# Designing a minibinder against a 5'-nucleotidase

The surface covered by this 69-residue minibinder lay mostly on loops of its target, a 5'-nucleotidase from Microbacteriaceae. It offered an aromatic ring, arginine side chains and an assortment of polar groups, some belonging to the backbone.

Target sequence: MTRILVDLDDTIADWSSRYDSALNRTQGAENIPRSHQHESFDLTTGRTPAEKKIIHAIMAEHSFYAELQPITGAIRALQEMVMDGHEVFLVTSPWVSNPTCASDKLRWVEDHLGTEWSRRTIITSDKTMIRGDVLFDDKGEITGIATPTWTQILVSQPHNRHTEGLVRLRGWFNWREAVMEALK

Starting binder sequence: MIARITLSDSDSEVKWKIMQKLYKKFGEKMYEIYNDNSGGESKTTYVFNLTEEELKEFEKIIKEEEEKQ

Predicted complex (target, then binder):
């Protein structure tokens, strides 16, 4: 029995594609980097004040988090984790400036995974406080008030391409090998 | 030489096994990953930069797994 913790945004829900699509539809966003050009987790580095307003407005759109597409293989991987006998929880941090973010994430989980998975969803600003063996997450540095019990598997995204020292997941088809490597 | 394989949630078990085997052998040669959500289903394409000899083995893996059907 292994407790596996899984993030939502850019881990199982395609945040980056939804964000890029919104930029593509927005006047004044022509020079804002698309996700494949990102060099860090922070979206606003090097942006003008007008560009920062655009970025924050996109992230503040009502239903933004409810409209994300699943990442290829993510739903299948979650089902396989349960079939293999793992205890699986979703662990996600809401962006507090978007007033519907947390509820839209729960709606996304229910719509794509079902009500039982909504009951397995933990919403927290500090993932270090959540006990588990493995955490799948794309954020290159996860900090908090506790020493994590989990080993992170870094879900590959452009913004973390230079992050070292973590087992990487480049596609959900390989999740079993990533877990085995992380638990050595 | 450029080799591509596209994976979607609706693909067969054989294709998922092919992807697992290709990644195990050639994962370090993967240099590009891109998504296409336009068809109402997420599809991800994995791009490998292979030598001519590696491409032959890449294609052999696909053929062998398809023959197990």
């Amino acid at each position: 029995m292994t407790r596996i913790l899984v993030d939502l945004d850019d881990t199982i829900a395609d945040w980056s594609s939804r964000y890029d699509s919104a930029l593509n539809r927005t006047q004044g966003a022509e020079n804002i980097p698309r996700s494949h050009q990102h060099e860090s987790f922070d979206l606003t580095t090097g942006r003008t004040p007008a560009e920062k307003k655009i970025i924050h407005a996109i992230m503040a759109e009502h239903s933004f988090y409810a409209e994300l597409q699943p990442i290829t293989g993510a739903i299948r991987a979650l089902q396989e984790m349960v079939m293999d006998g793992h205890e699986v929880f979703l662990v996600t941090s809401p962006w507090v400036s978007n007033p519907t973010c947390a509820s839209d994430k729960l709606r996304w989980v229910e719509d794509h995974l079902g009500t039982e998975w909504s009951r397995r969803t933990i919403i927290t600003s500090d993932k270090t406080m959540i006990r588990g063996d493995v955490l799948f997450d794309d954020k290159g540095e996860i900090t908090g008030i506790a020493t994590p019990t989990w080993t992170q598997i870094l879900v590959s995204q452009p913004h973390n391409r230079h992050t070292e020292g973590l087992v990487r997941l480049r596609g959900w088809f390989n999740w079993r090998e990533a877990v085995m490597e992380a638990l050595k | 030489m450029i080799a591509r394989i596209t994976l979607s949630d609706s693909d067969s078990e054989v294709k998922w096994k092919i992807m697992q085997k290709l990644y195990k052998k050639f994962g370090e040669k993967m240099y590009e990953i891109y998504n296409d959500n336009s068809g109402g289903e997420s599809k991800t394409t994995y791009v490998f930069n292979l030598t001519e000899e590696e491409l032959k083995e890449f294609e052999k893996i696909i053929k062998e797994e398809e023959e197990k059907q």

The binder's first helix lay across target R76 and F173 and reached R170 and N174. Its strands and loops also met R170 and F173, and extended the interface over target D14 and the loop from Q69 to G73.

Every structure here, and every gain, loss or lack of change, was computed rather than measured. Each round introduced mutations into the best binder so far, called the reference, and was judged against it.

## Round 1: E13→I and Y23→W

With E13→I and Y23→W in the binder's first helix, predicted affinity fell sharply. Binder E13 had formed a salt bridge with target R76, whereas isoleucine found no lasting partner. Tryptophan at position 23 still lay against target R170, F173 and N174, but hydrogen-bonded to N174 instead of R170.

Contacts also shifted elsewhere, and this round alone could not divide the blame between the mutations. The starting design remained the reference.

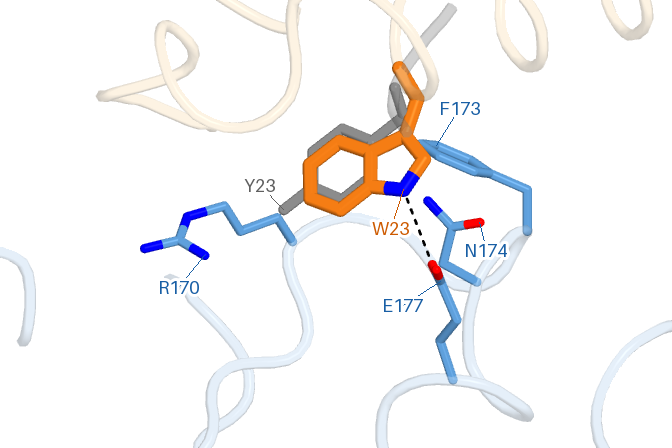
Binder Y23→W is shown with the old side chain in gray, the new one in orange, and target R170, F173, N174 and E177 in blue. Each close-up shows one of several predicted models, with close polar atoms joined by dashes; the text follows the consensus of the predictions, so the two can differ.

## Round 2: Y23→W

On its own, Y23→W was expected to hurt greatly. The larger ring touched target R170, F173 and N174, as tyrosine had, but the hydrogen bond to R170 disappeared. Binder L7 came to rest against target T72 without rescuing the design.

Tryptophan was therefore enough to cause a large loss, perhaps because the site suited tyrosine's smaller ring or its hydroxyl. Y23 was retained.

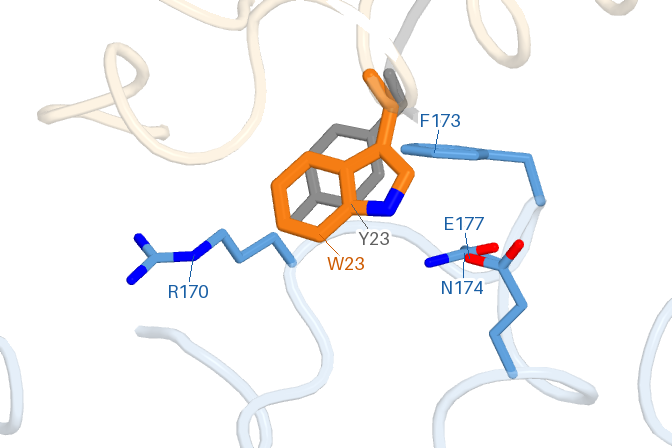
Binder Y23→W is shown beside target R170, F173, N174 and E177.

## Round 3: D9→Y and E13→Q

The design combining D9→Y in a binder loop with E13→Q in the first helix was expected to be a far weaker binder. Binder D9 had hydrogen-bonded to the backbone of target G73, and E13 had paired with target R76.

The mutant could not be placed reliably on the target, so its contacts were unknown. Removing negative charges near an arginine was a plausible cause, though neither mutation could be singled out. Both were dropped.

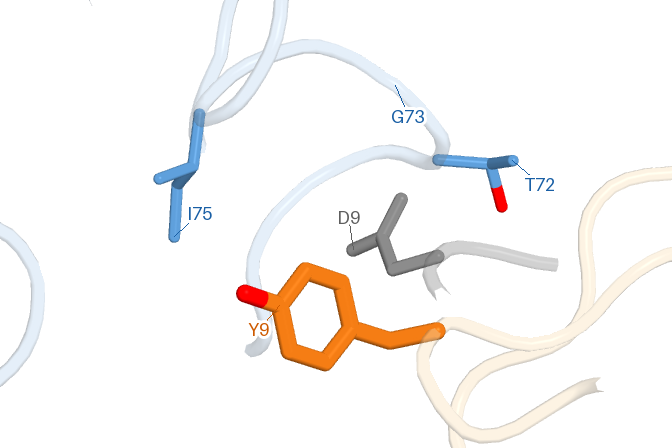
Binder D9→Y is shown near target T72, G73 and I75.

## Round 4: W16→R

Predicted affinity held roughly steady after W16→R in the binder's first helix. The tryptophan had spread over target T72, G73, R76 and F173. Arginine kept the contacts with R76 and F173 and formed a salt bridge with target E80, while bringing its own positive charge close to R76.

The salt bridge may have offset that repulsion, and new contacts from binder L7 and D9 to target T72 may have replaced the lost coverage. With no clear gain, the reference kept W16.

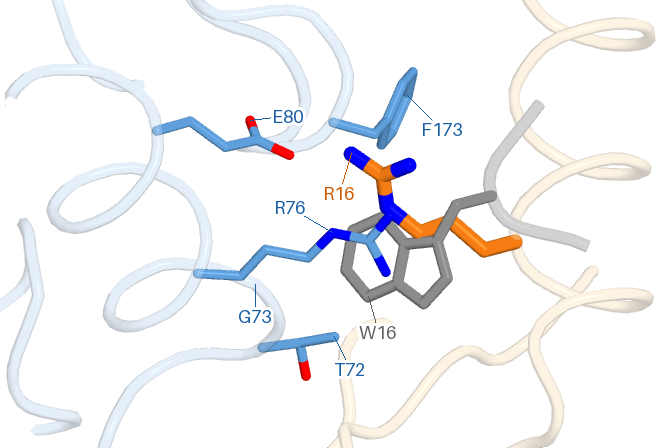
Binder W16→R is shown among target T72, G73, R76, E80 and F173.

## Round 5: M19→L

M19→L, also in the first helix, was expected to hurt badly. Binder M19 had rested against target F173, and the leucine variant had no dependable binding arrangement.

Both side chains are hydrophobic, but methionine is longer, unbranched and more flexible. That shape may have been needed to fit against the ring, although there were no new contacts with which to check the idea. Methionine stayed.

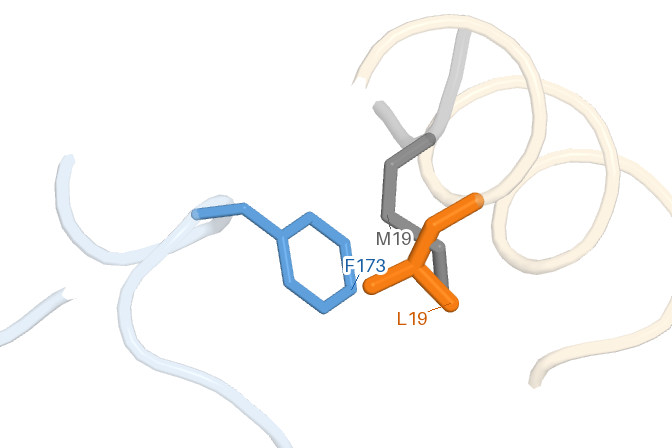
Binder M19→L is shown next to target F173.

## Round 6: D9→E

Lengthening the binder's loop residue with D9→E made predicted affinity fall steeply. Glutamate preserved both the negative charge and the hydrogen bond to the backbone of target G73, and it also touched target T72.

The contacts did not explain the loss. One possibility was that the short reach of aspartate set a better spacing between the loops. The reference was unchanged.

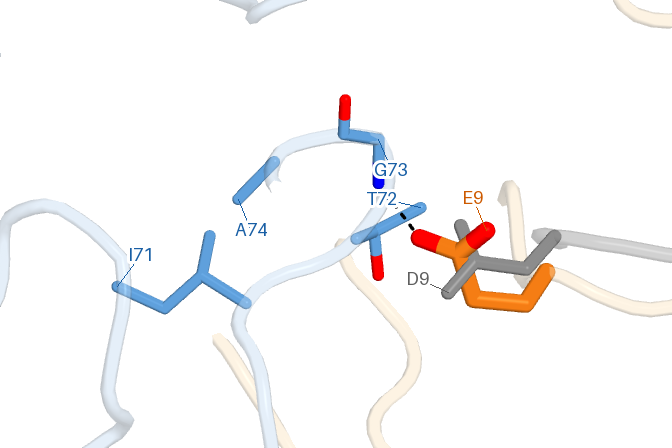
Binder D9→E is shown along target I71, T72, G73 and A74.

## Round 7: M30→Y and K43→L

Together, M30→Y in a binder loop and K43→L in the third strand were expected to give a much weaker binder. Binder M30 had lain against target R170, while K43 had only grazed target T72.

No trustworthy placement emerged for the mutant. A rigid ring might have crowded R170, or the strand might have tolerated leucine poorly, but the effects could not be separated. Neither mutation was kept.

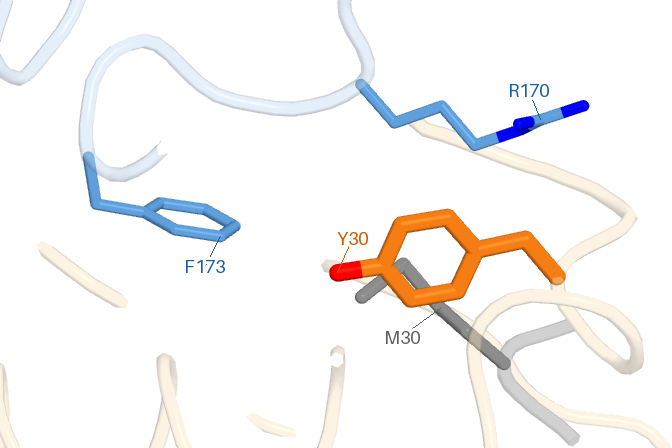
Binder M30→Y is shown with target R170 and F173.

## Round 8: W16→Y

W16→Y was expected to make little difference. The smaller ring on the binder's first helix stayed against target R76 and F173 but no longer reached T72 or G73.

Tryptophan, arginine and tyrosine had thus fared similarly at this position. All touched R76 and F173, suggesting that a large side chain spanning those target residues was sufficient. The reference again kept W16.

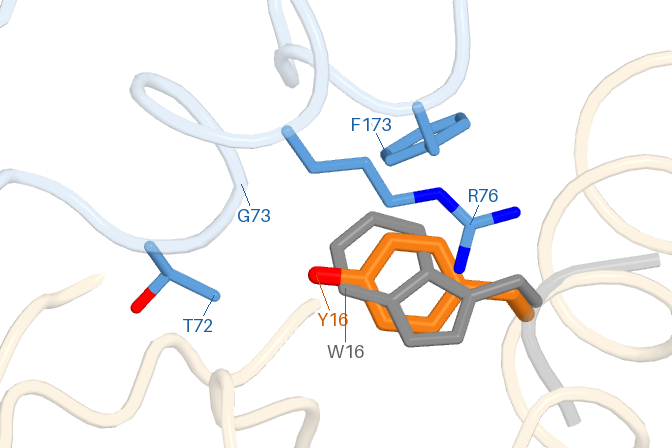
Binder W16→Y is shown facing target T72, G73, R76 and F173.

## Round 9: N37→F

Predicted affinity rose with N37→F in the binder's second strand. Asparagine had hydrogen-bonded to target D14 and touched Q69; phenylalanine gave up the bond and remained against Q69. Elsewhere, binder S42 settled against D14, and binder L7 gained close contact and a backbone hydrogen bond with target T72.

An exposed hydrogen bond competes with water and can be worth little. The ring may have gained more by burying surface, or by letting the strands sit better. This design became the reference.

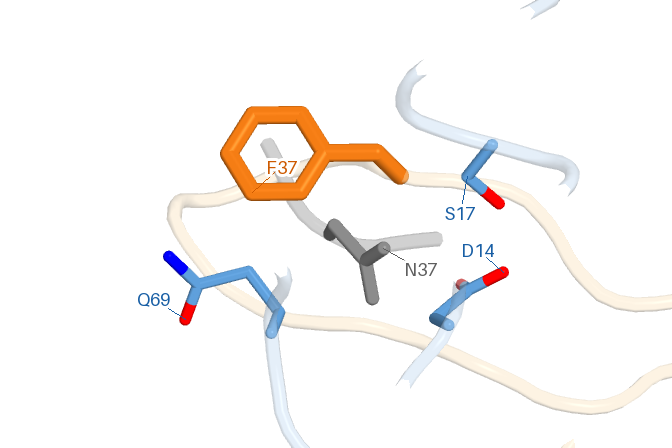
Binder N37→F is shown near target D14, S17 and Q69.

## Round 10: Y46→W

Y46→W in the binder's third strand left predicted affinity about where it was. Tyrosine had contacted target G171 and F173. Tryptophan kept F173 and hydrogen-bonded to the backbone of target R170, while binder L7 and W16 lost their packing against target T72 and G73, respectively.

The gains and losses may have cancelled. The larger ring seemed to be tolerated, but it was not carried forward.

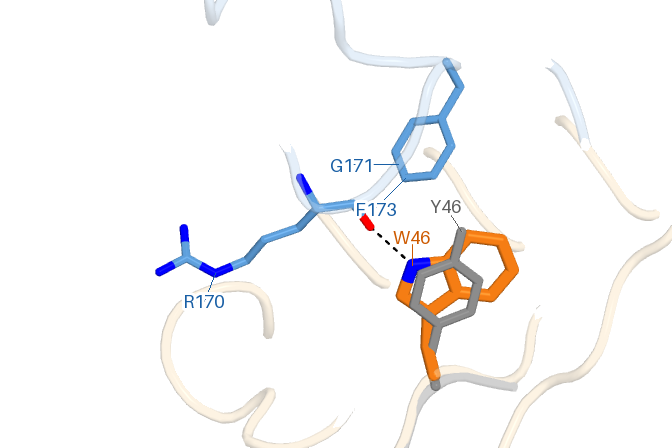
Binder Y46→W is shown beside target R170, G171 and F173.

## Round 11: D9→Y

Made alone in the reference carrying F37, D9→Y was expected to hurt severely. It replaced the binder aspartate that had hydrogen-bonded to the backbone of target G73, and the mutant's position on the target was too uncertain to interpret.

Both glutamate and tyrosine had now fared poorly here. Since glutamate conserved the charge, the likelier shared problem was a side chain too long for this junction between loops. D9 stayed.

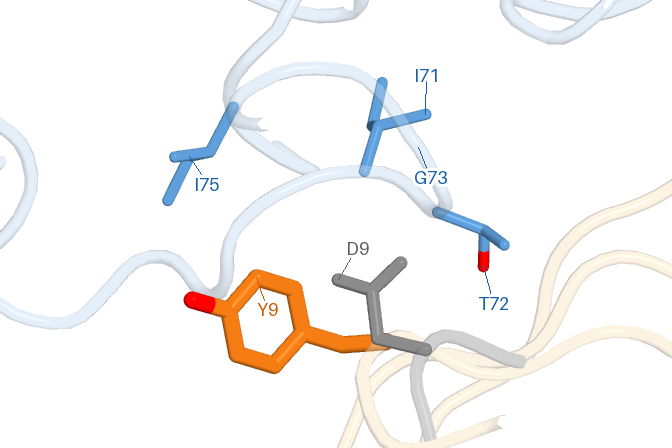
Binder D9→Y is shown with target I71, T72, G73 and I75.

## Round 12: E13→N and M30→D

A large fall in predicted affinity followed E13→N in the first helix and M30→D in a loop. The salt bridge from binder position 13 to target R76 gave way to a hydrogen bond. Aspartate at position 30 made no stable contact, despite carrying a charge opposite to that of target R170, which methionine had touched.

Binder Y31 now met R170, but S42 lost its hold on target D14, among other shifts. Weaker charge pairing and lost packing could both have contributed. The pair was discarded.

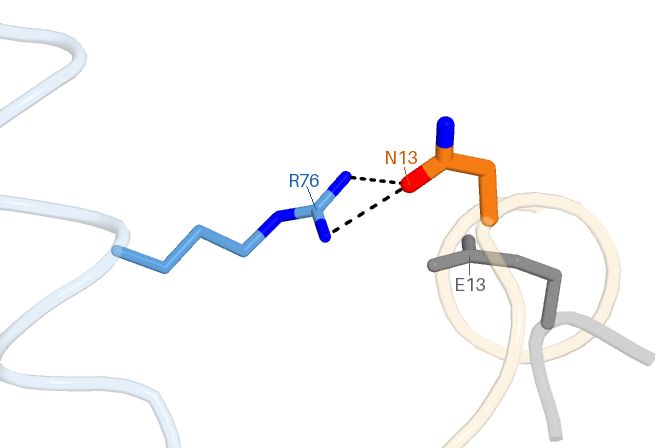
Binder E13→N is shown opposite target R76.

## Round 13: Y46→Q

The Y46→Q variant was expected to be a much weaker binder. Glutamine on the third strand still touched target F173 but not G171. New contacts from binder L7, W16 and I33 did not make up the difference.

Tryptophan had also lost G171 without an evident penalty, so that contact alone was an unlikely explanation. The comparison pointed instead to the value of a broad aromatic surface beside F173. Y46 was retained.

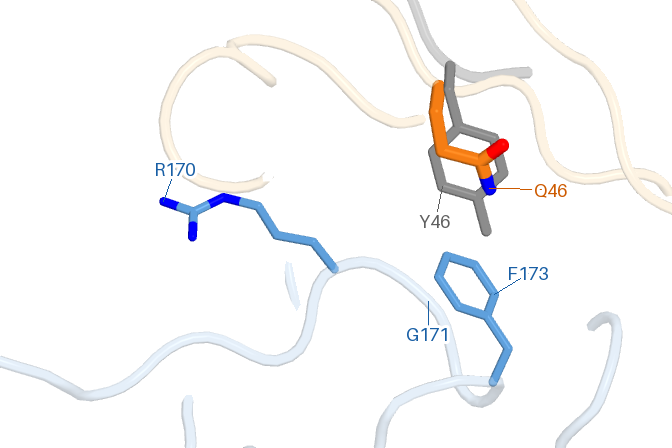
Binder Y46→Q is shown near target R170, G171 and F173.

## Round 14: S42→N

S42→N, in the binder's third strand, was expected to help. Serine had touched and hydrogen-bonded to target D14, while its backbone bonded to target T72. Asparagine kept a hydrogen bond to D14 and added one to the backbone of target P70, although backbone bonds from binder positions 7, 42 and 44 to T72 were lost.

Nearby, binder N35 gained a hydrogen bond to D14. In the helix, W16 touched target R76 and Q20 bonded to the backbone of target F173. The longer amide may have bridged D14 and P70 in a way serine could not. N42 joined F37 in the reference.

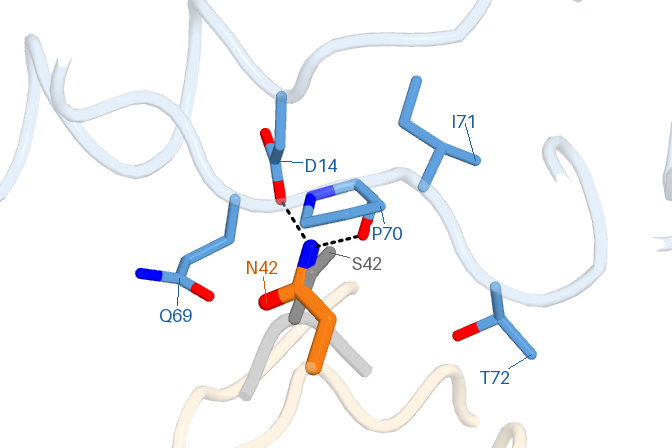
Binder S42→N is shown among target D14, Q69, P70, I71 and T72.

## Round 15: Q20→R and E32→R

With Q20→R in the first helix and E32→R in the second strand, the design was expected to be a stronger binder. Binder R20 stayed against target F173 but lost glutamine's hydrogen bond to that residue's backbone, and it placed a positive charge near target R76. Binder position 32 had no persistent target contact before or after.

These local changes did not explain the gain. The backbone of binder N42 formed a hydrogen bond to target T72, hinting at a better overall fit, but neither mutation could be credited alone. Both entered the reference.

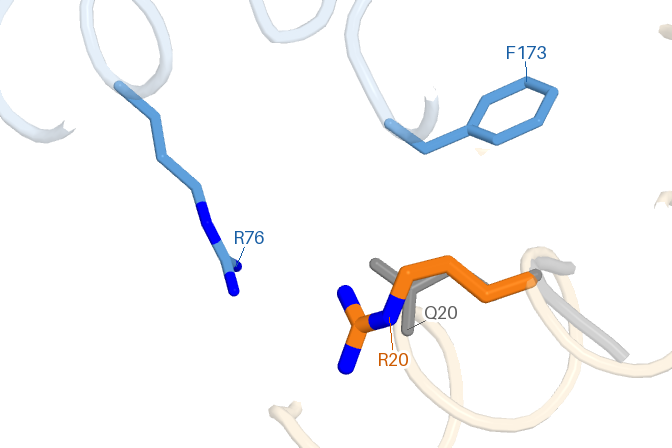
Binder Q20→R is shown with target R76 and F173.

## Round 16: L7→A

Predicted affinity fell a long way with L7→A in the binder's first strand. Leucine had sat against target T72, whereas alanine only brushed T72 and F173. Binder W16 also lost contact with T72, and N42 lost its backbone hydrogen bond there.

Binder Y23 gained contacts with target R170 and G171, while R20 approached another positive charge, target R176. Leucine's bulk probably supported several neighboring interactions around T72. The mutation was not kept.

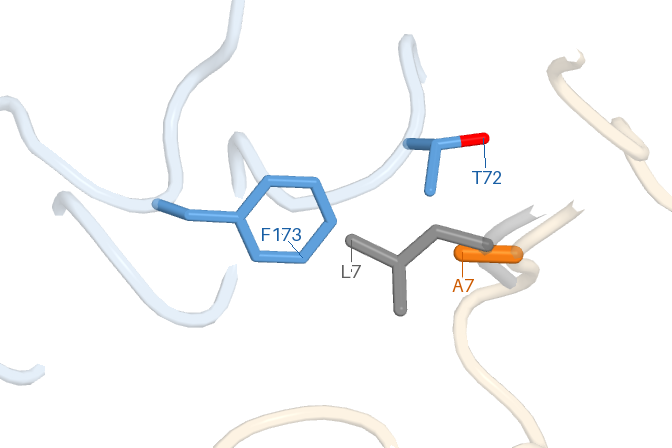
Binder L7→A is shown beside target T72 and F173.

## The final design

The best design came from round 15 and carried Q20→R, E32→R, N37→F and S42→N. It was expected to be a far stronger binder than the starting design, and its interface was predicted with confidence.

Final binder sequence: MIARITLSDSDSEVKWKIMRKLYKKFGEKMYRIYNDFSGGENKTTYVFNLTEEELKEFEKIIKEEEEKQ

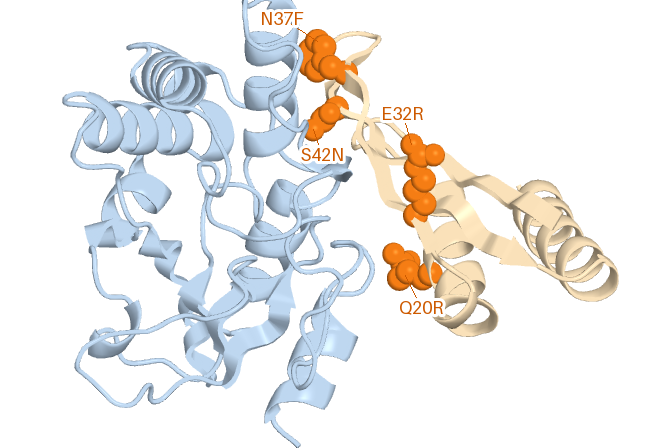
The whole final complex is shown with the target in pale blue, the binder in pale orange, and side chains that differ from the start as orange spheres.

## What this target wants from a binder

Around target F173 and R170, the predictions favored well-fitted hydrophobic and aromatic side chains: methionine at binder position 19, tyrosine at 23, and tyrosine or tryptophan at 46. Position 16 was more permissive, accepting tryptophan, tyrosine or arginine across target R76 and F173.

Along target Q69 to G73, they favored leucine at binder position 7, a short aspartate at 9, phenylalanine at 37, and asparagine at 42 to link target D14 with the P70 backbone. Binder E13, paired with target R76, and M30, against target R170, seemed worth preserving, though each was changed only alongside another mutation. Likewise, arginines at binder positions 20 and 32 were supported only as a pair.

The predictions argued against enlarging binder D9 or Y23, trimming L7 to alanine, replacing M19 with branched leucine, or exchanging the ring of Y46 for glutamine. At several of these sites, keeping the same chemical class was not enough, and side-chain length and shape appeared to matter too.